# Changing a nanobody against a WIYLD domain

The surface this nanobody covers is mostly helical, with greasy side chains lying among charged ones, many of them acidic. It belongs to a WIYLD domain-containing protein from flowering plants (Mesangiospermae).

Target sequence: MIHKITESAMTPNPRVGNAFKAMRALGISEQTVRPVLKKLLKLYDKNWELIEEENYRVLADAIFDNSEDKVGSNCFQ

Starting nanobody: QVQLVESGGGSVQAGGSLRLSCAASGSLSGIAALGWFRQAPGKEREGVAALNRLTDRTYYADSVKGRFTVSLDNAKNTVYLQMNSLKPEDTALYYCAALRVFSSRRFREDDVAYWGQGTQVTVSA

In silico complex, binder last:
């Protein structure tokens, strides 16, 4: 187990586990999901209902955009 | 329950610049992006630029890339569109939009949850 997430240890929540499970079904690792989910929860003021809607649609879309962010946010934006 | 109010539209000559502002009131909870659409006379409304609120990435239509810049002031809940090197083709009614869903592959009118009233930009030759 090579990835310890200290902030997740502060607030254990079965909704976090459910989000990881949903993303794993799409082939997305927990390591990829954690930072995006953390930002999403801050953005949505911890409104889990919005994150869970349409089988975590907002989370999945955010992950795809975030994985391109280091390329697309380069130098010319 | 988000209200969007655009301002900053007007008339300029080609090569000029304008800055549009869009003040958002209410909670932006559930809004993945803030952005701009435009509708030229006799044309369909098209996406212009958007800022992903989660990733801070910006996206631009090919026709405006390099000339327009979208930005967000979180303290004021205000999104801006800086428009430089304006062309007559940029003449349109510009709408602020709050998108419930947004990605680099999905910037569509159908995903807009809230629209502003629009502000006119006119660029003369």
């Amino acid at each position: 187990m090579i990835h310890k997430i200290t902030e997740s240890a502060m607030t254990p929540n079965p909704r976090v586990g459910n989000a990881f499970k949903a993303m794993r079904a799409l082939g997305i690792s927990e390591q990829t999901v954690r930072p995006v989910l953390k930002k999403l929860l801050k953005l949505y003021d911890k409104n889990w209902e919005l994150i869970e809607e349409e089988n975590y649609r907002v989370l999945a879309d955010a992950i795809f955009d975030n994985s391109e962010d280091k390329v697309g946010s380069n130098c010319f934006q | 329950q988000v209200q969007l109010v655009e301002s900053g539209g007007g008339s300029v000559q080609a090569g000029g610049s304008l800055r549009l502002s869009c003040a958002a009131s209410g909670s932006l909870s559930g809004i993945a992006a803030l952005g701009w659409f435009r509708q030229a006379p006799g044309k369909e409304r098209e996406g212009v630029a958007a800022l992903n609120r989660l990733t801070d990435r910006t996206y631009y239509a090919d026709s405006v890339k390099g000339r327009f810049t979208v930005s967000l002031d979180n303290a004021k809940n205000t999104v801006y569109l800086q428009m430089n090197s304006l062309k007559p083709e940029d003449t349109a009614l510009y709408y602020c939009a709050a998108l419930r869903v947004f990605s680099s592959r999905r910037f569509r009118e159908d995903d807009v949850a809230y629209w502003g009233q629009g502000t006119q930009v006119t660029v003369s030759a």

Every structure and change in binding here comes from a computational model, not from measurement. Numbering runs sequentially along each chain, not by an antibody scheme, and CDR1, CDR2 and CDR3 are the nanobody's binding loops. Residues belong to the nanobody unless marked as the target's. Each mutant is built on, and compared with, the best design so far, called the baseline.

1. In the R100K mutant, predicted recognition of the target is better. The starting design has no reliable placement on the target, whereas this one settles into a defined position. Lysine keeps the positive charge at this CDR3 site with a smaller tip, but it makes no lasting contact, so the contacts do not explain the gain. R100K enters the baseline.

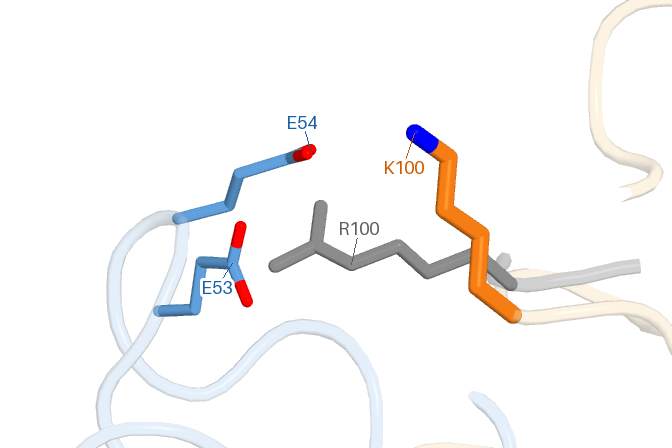
R100K near target E53 and E54, with the old side chain gray, the new one orange and target residues blue. Here and below, any dashes link polar atoms that lie close in one sampled model; a bond that most other predictions lack is treated as absent in the text.

2. S27V with L54M likely disfavors complex formation strongly. In the baseline, S27 in CDR1 hydrogen-bonds to target D45, while L54 in CDR2 rests against target L40, L43 and A62 and makes a backbone hydrogen bond to target K39. Valine lacks serine's hydroxyl, and methionine is longer and more flexible than leucine. The mutant cannot be placed reliably, and neither change is kept.

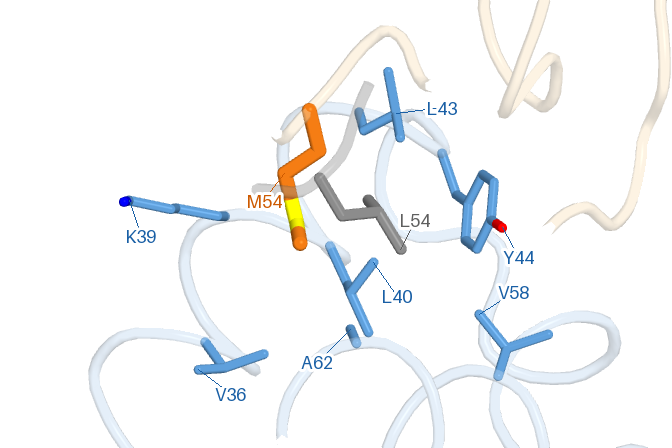
L54M among target V36, K39, L40, L43 and A62.

3. L54M with D111S is likely a large setback. D111 in CDR3 has no regular partner on the target, so serine removes a negative charge without breaking a direct bond. The placement again becomes uncertain. Suspicion falls on the shared L54M, though it has not yet been tried alone. The baseline stands.

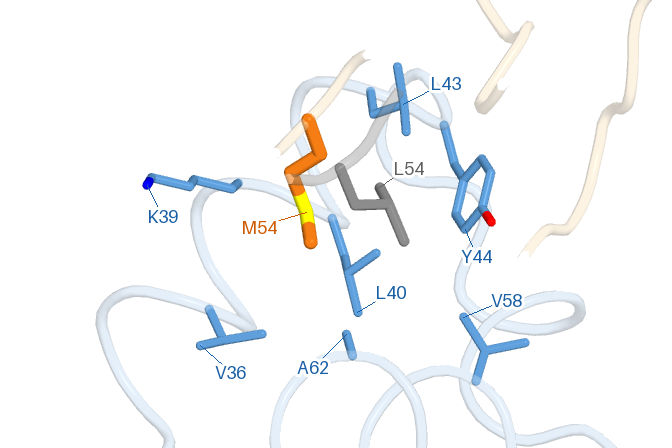
L54M beside target L40, L43 and A62.

4. The E109L substitution is predicted to reduce affinity for the target. E109 in CDR3 makes no sustained contact, yet trading its charge for a greasy side chain leaves the complex poorly defined. No lost contact accounts for this, and the change is set aside.

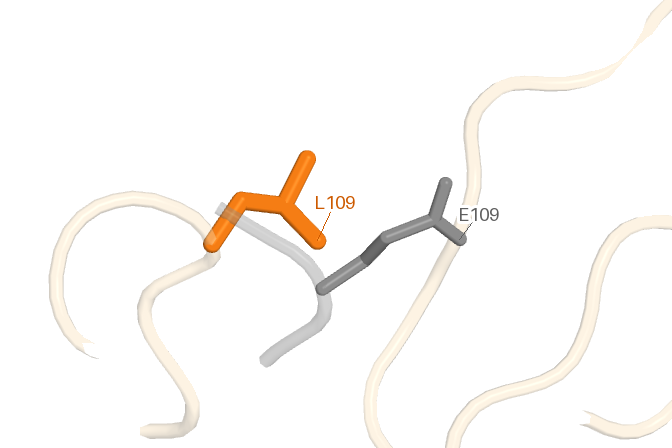
E109L, with no target residue close enough to draw.

5. The I31W, L54M and R57N mutant is expected to be far less able to bind the target. I31 in CDR1 only grazes target Y44, and tryptophan needs much more room. R57 in CDR2 hydrogen-bonds to the backbone of target D65 and forms a salt bridge with target E68, which neutral asparagine cannot do. With L54 also replaced and no dependable model of the complex, the blame cannot be divided. All are discarded.

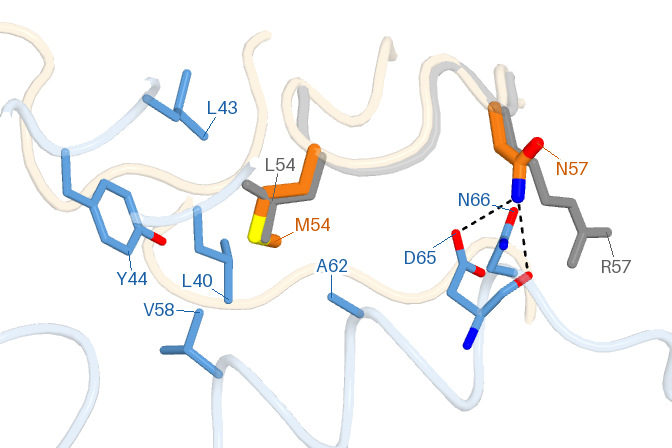
L54M and R57N near target L40, L43, A62, D65 and N66.

6. For S27G, R53P and R106K together, binding probably deteriorates sharply. Glycine removes the hydroxyl that S27 offers target D45. Proline constrains the CDR2 backbone and lacks the long side chain that R53 lays against target L43. R106 in CDR3 sits near the like-charged target R57, and lysine keeps that charge. The position on the target becomes unclear, and the baseline stays.

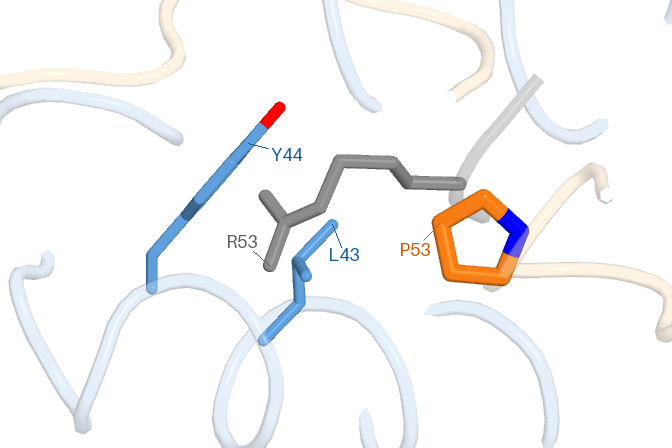
R53P beside target L43 and Y44.

7. In the mutant carrying only L54M, predicted recognition is much poorer. This isolates the change: on this baseline, replacing the branched leucine that lies against target L40, L43 and A62 is enough to unsettle the complex. Both side chains are hydrophobic, so the likely problem is shape or flexibility in these surroundings. Leucine stays.

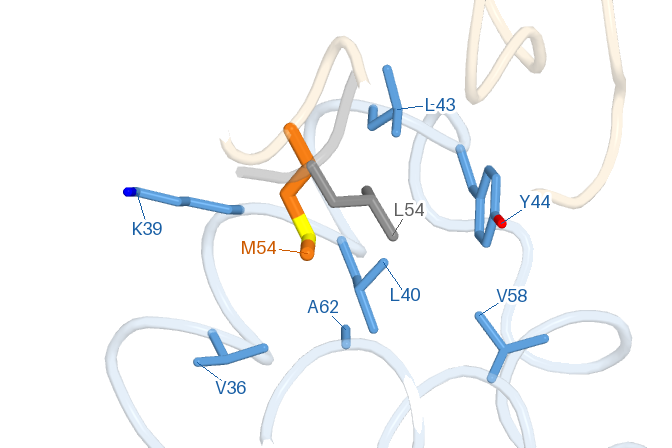
L54M facing target K39, L40, L43, V58 and A62.

8. G30H likely weighs heavily against complex formation. G30 in CDR1 just brushes target Y44 and L50. Glycine allows close approach and backbone angles that other residues disfavor, so a histidine ring may crowd the site or reshape the loop. No trustworthy placement emerges, and glycine is retained.

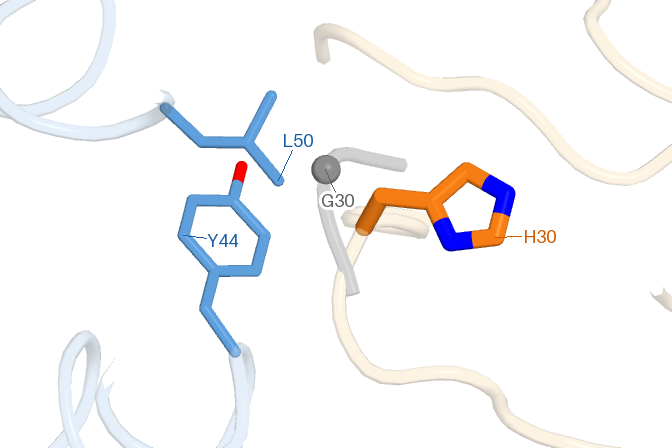
G30H next to target Y44 and L50.

9. The combination of A32L, S103G and E109L is likely a setback. A32 in CDR1 lightly touches target Y44 and V58, and leucine adds bulk there. Glycine removes the side chain from S103 in CDR3, which leans on target D61. The complex is again ill defined, but E109L does that alone, so we learn little about the other changes. None is kept.

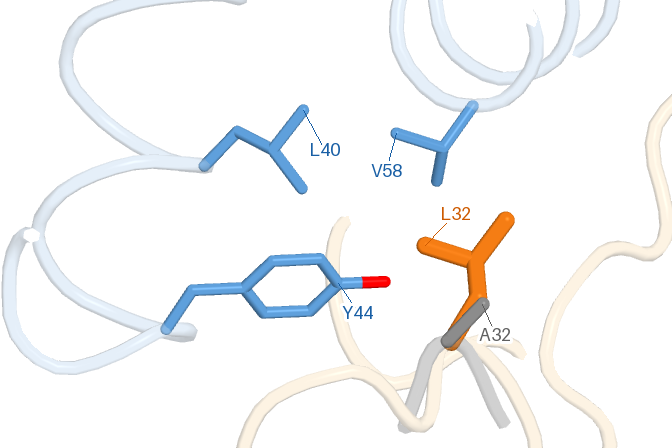
A32L near target L40, Y44 and V58.

10. The D110E substitution is predicted to be roughly neutral for affinity. Neither acid makes a lasting contact from this CDR3 position, and the charge is preserved. Elsewhere, S103 loses its contact with target D61 at no evident cost. The baseline keeps D110.

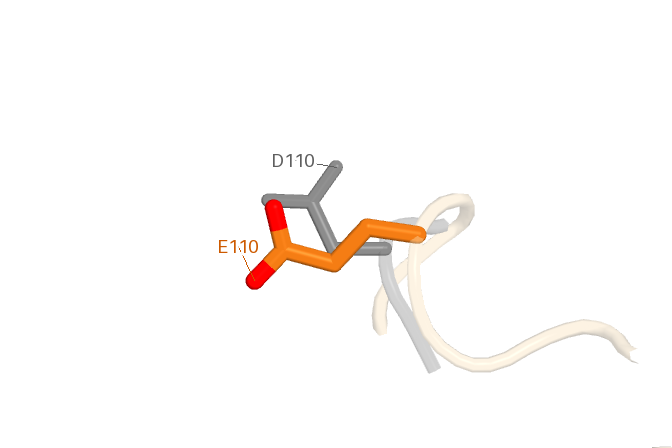
D110E, with no target residue within drawing range.

11. The A33S, L54M and S103G mutant is expected to be far better able to bind the target. Position 33 in CDR1 has no regular contact before or after. M54 gives up target L43 and the backbone bond to target K39, but lies against target V36, K39, L40 and A62. Position 103 leaves target D61 and, as glycine, skims target D65. Elsewhere, G30 gains a backbone hydrogen bond to target Y44, and F102 gains contact with target L40 and V58. T55 leaves target A62 and N66, and D56 loses its salt bridge to target K39. Since L54M alone scores poorly as a predicted binder, the changes seem to depend on one another, perhaps by letting F102 seat more fully. All three enter the baseline.

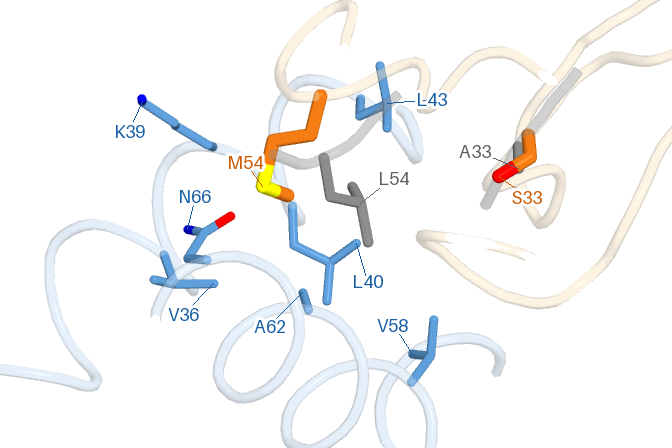
L54M and A33S with target V36, K39, L40, V58 and A62.

12. For F102Y with E109L, binding probably deteriorates greatly. F102 in CDR3 now nestles among target L40, L43, V58, D61 and A62, with a backbone hydrogen bond to that D61. Tyrosine would push a hydroxyl into this largely greasy site, a plausible reason the placement becomes unreliable. The non-contacting E109 changes too, however, so the cause is not isolated. Both are dropped.

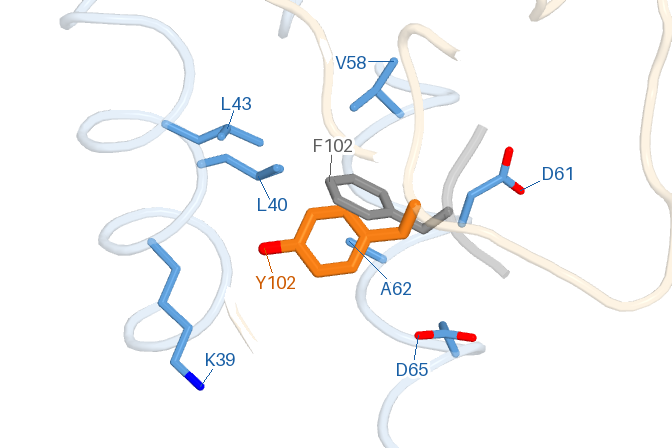
F102Y among target L40, L43, V58, D61 and A62.

13. In the N52T, M54L and K100R mutant, predicted recognition is poorer. N52 in CDR2 hydrogen-bonds to target D65, which threonine only grazes. Leucine at 54 keeps target K39, L40 and A62 but misses target V36. K100 has by now acquired a backbone hydrogen bond to target R57, whereas arginine merely brushes target V58. F102 gains contact with target D65, apparently too little to offset these losses. The baseline holds.

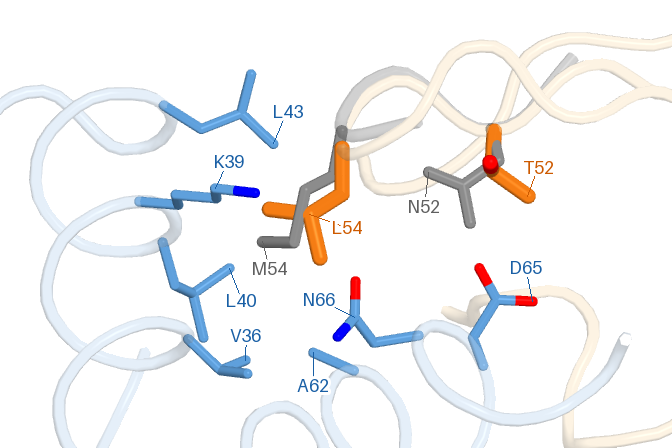
M54L and N52T near target V36, K39, L40, A62 and D65.

14. R53K with F102V likely disfavors complex formation severely. Lysine keeps the charge of R53 but changes the shape presented to target L43. Valine is hydrophobic, yet probably too short to span target L40, L43, V58 and A62 as the F102 ring does. The model finds no convincing arrangement, and neither change survives.

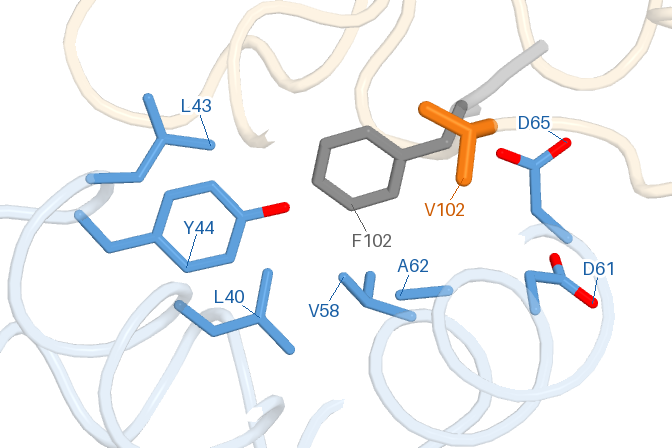
F102V facing target L40, L43, V58 and A62.

15. The set S29L, R57N and V101H is likely a major setback. S29 in CDR1 hydrogen-bonds to target D45 and the backbone of target Y44. Leucine touches target Y44 and L50 but makes neither bond, and G30 loses its backbone bond too. R57 forms salt bridges with target D65 and D69 and bonds to the backbone of that D65, while asparagine manages only a hydrogen bond to target D69. In CDR3, H101 presses on target R57, which valine only grazed, and salt bridges appear from R105 to target E68 and from D111 to target R57. The lost polar bonds seem to outweigh these gains, and the mutant is discarded.

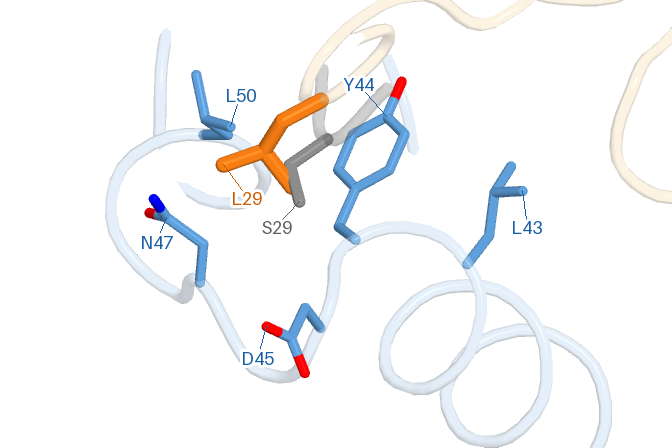
S29L beside target Y44, D45 and L50.

16. The S29H, R53Y and F102H substitutions are predicted to reduce affinity greatly. Rings replace the small serine that bonds to target Y44 and D45 and the arginine lying on target L43. Histidine at 102 puts a smaller, more polar ring into the greasy site. Any of these could explain why the placement turns uncertain. The baseline is unchanged.

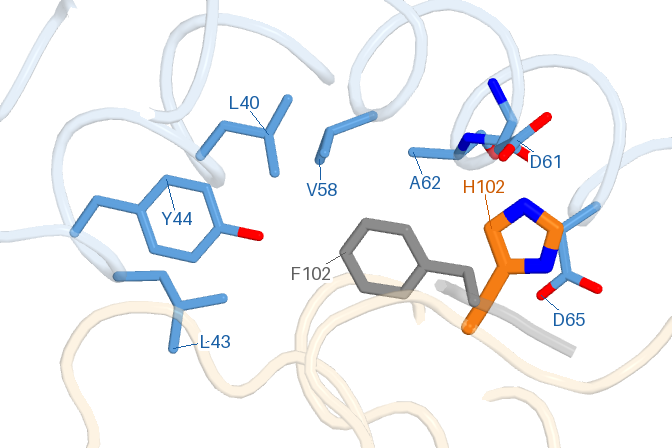
F102H among target L40, L43, V58 and A62.

17. The I31L and Y59R mutant is expected to be less able to bind the target. Position 31 goes from grazing target L43 and Y44 to grazing only the latter. Y59 in CDR2 hydrogen-bonds to target D65. Arginine might seem a natural partner for that acid, but the nanobody shifts and R59 lies against target F76 instead. F102 and S104 pick up contacts with target D65, apparently without making up the loss. Neither change is kept.

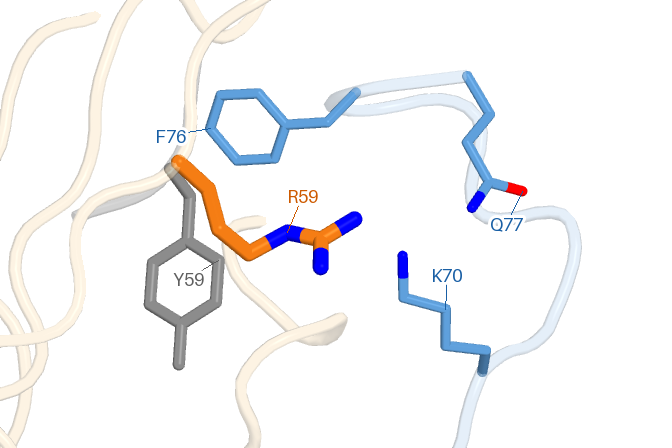
Y59R near target K70, F76 and Q77, with the old binder laid onto the new pose.

18. For S27D with G103S, binding probably deteriorates markedly. S27 now only brushes target D45, and aspartate would bring like charges together. Restoring serine at 103 adds a side chain where glycine passes close to target D65, and may restrict the loop beside F102. Either could be why the complex loses definition. The baseline remains.

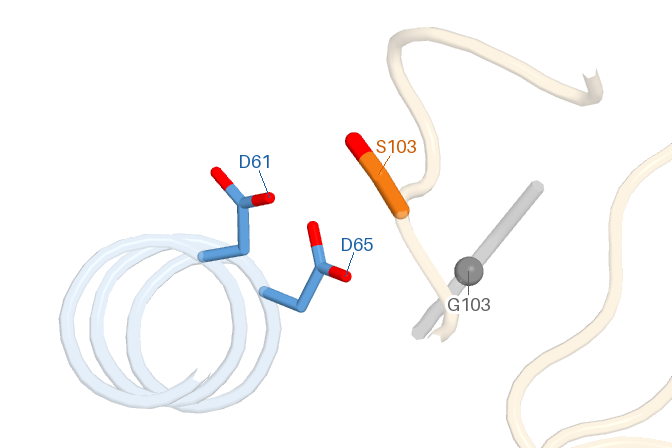
G103S near target D61 and D65.

19. In the R57K and E109L mutant, predicted recognition is better. K57 keeps the hydrogen bond to the backbone of target D65 and the salt bridge to target D69, though it loses the bridge to target D65 and arginine's close fit along target D69. G103 gains a backbone hydrogen bond to target D61. L109 still has no lasting contact. E109L alone was unfavorable on an earlier baseline, and R57K is never tried alone, so neither can claim the credit. Both are carried forward.

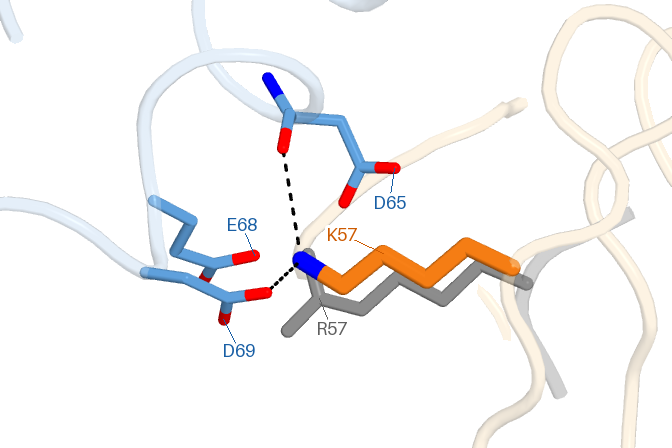
R57K beside target D65, E68 and D69.

The best design overall carries A33S, L54M, R57K, R100K, S103G and E109L. It is predicted to bind far better than the start, with a confidently modelled interface.

Final nanobody: QVQLVESGGGSVQAGGSLRLSCAASGSLSGIASLGWFRQAPGKEREGVAALNRMTDKTYYADSVKGRFTVSLDNAKNTVYLQMNSLKPEDTALYYCAALKVFGSRRFRLDDVAYWGQGTQVTVSA

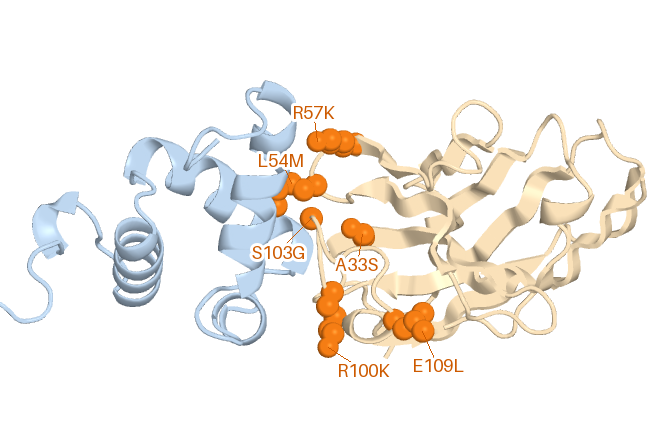
The whole final complex, with the target pale blue, the binder pale orange and the side chains that differ from the start as orange spheres.

The predictions favor a hydrophobic center on this target. F102 covers target L40, L43, V58 and A62, M54 extends the contact to target V36 and K39, and R53 lies along target L43. Methionine is favored only in company, having succeeded alongside S33 and G103.

Around that center, the predictions favor small residues and hydrogen-bond donors. S29 and G30 meet target Y44, with S29 also bonding to target D45, and G103 makes a backbone bond to target D61. The acidic edge suits polar and positive side chains: N52, Y59 and R106 engage target D65, and K57 pairs with target D69. Lysine is also preferred at 100, for reasons the contacts leave unclear.

The changes to avoid are bulk at 29 or 30, a smaller or more polar residue at 102, loss of the positive charge at 57, and loss of the hydrogen bonds from 52 and 59. Apart from G30H, these warnings come from combined changes and are tentative. As L54M and E109L show, a change disfavored alone can still belong in a better predicted design.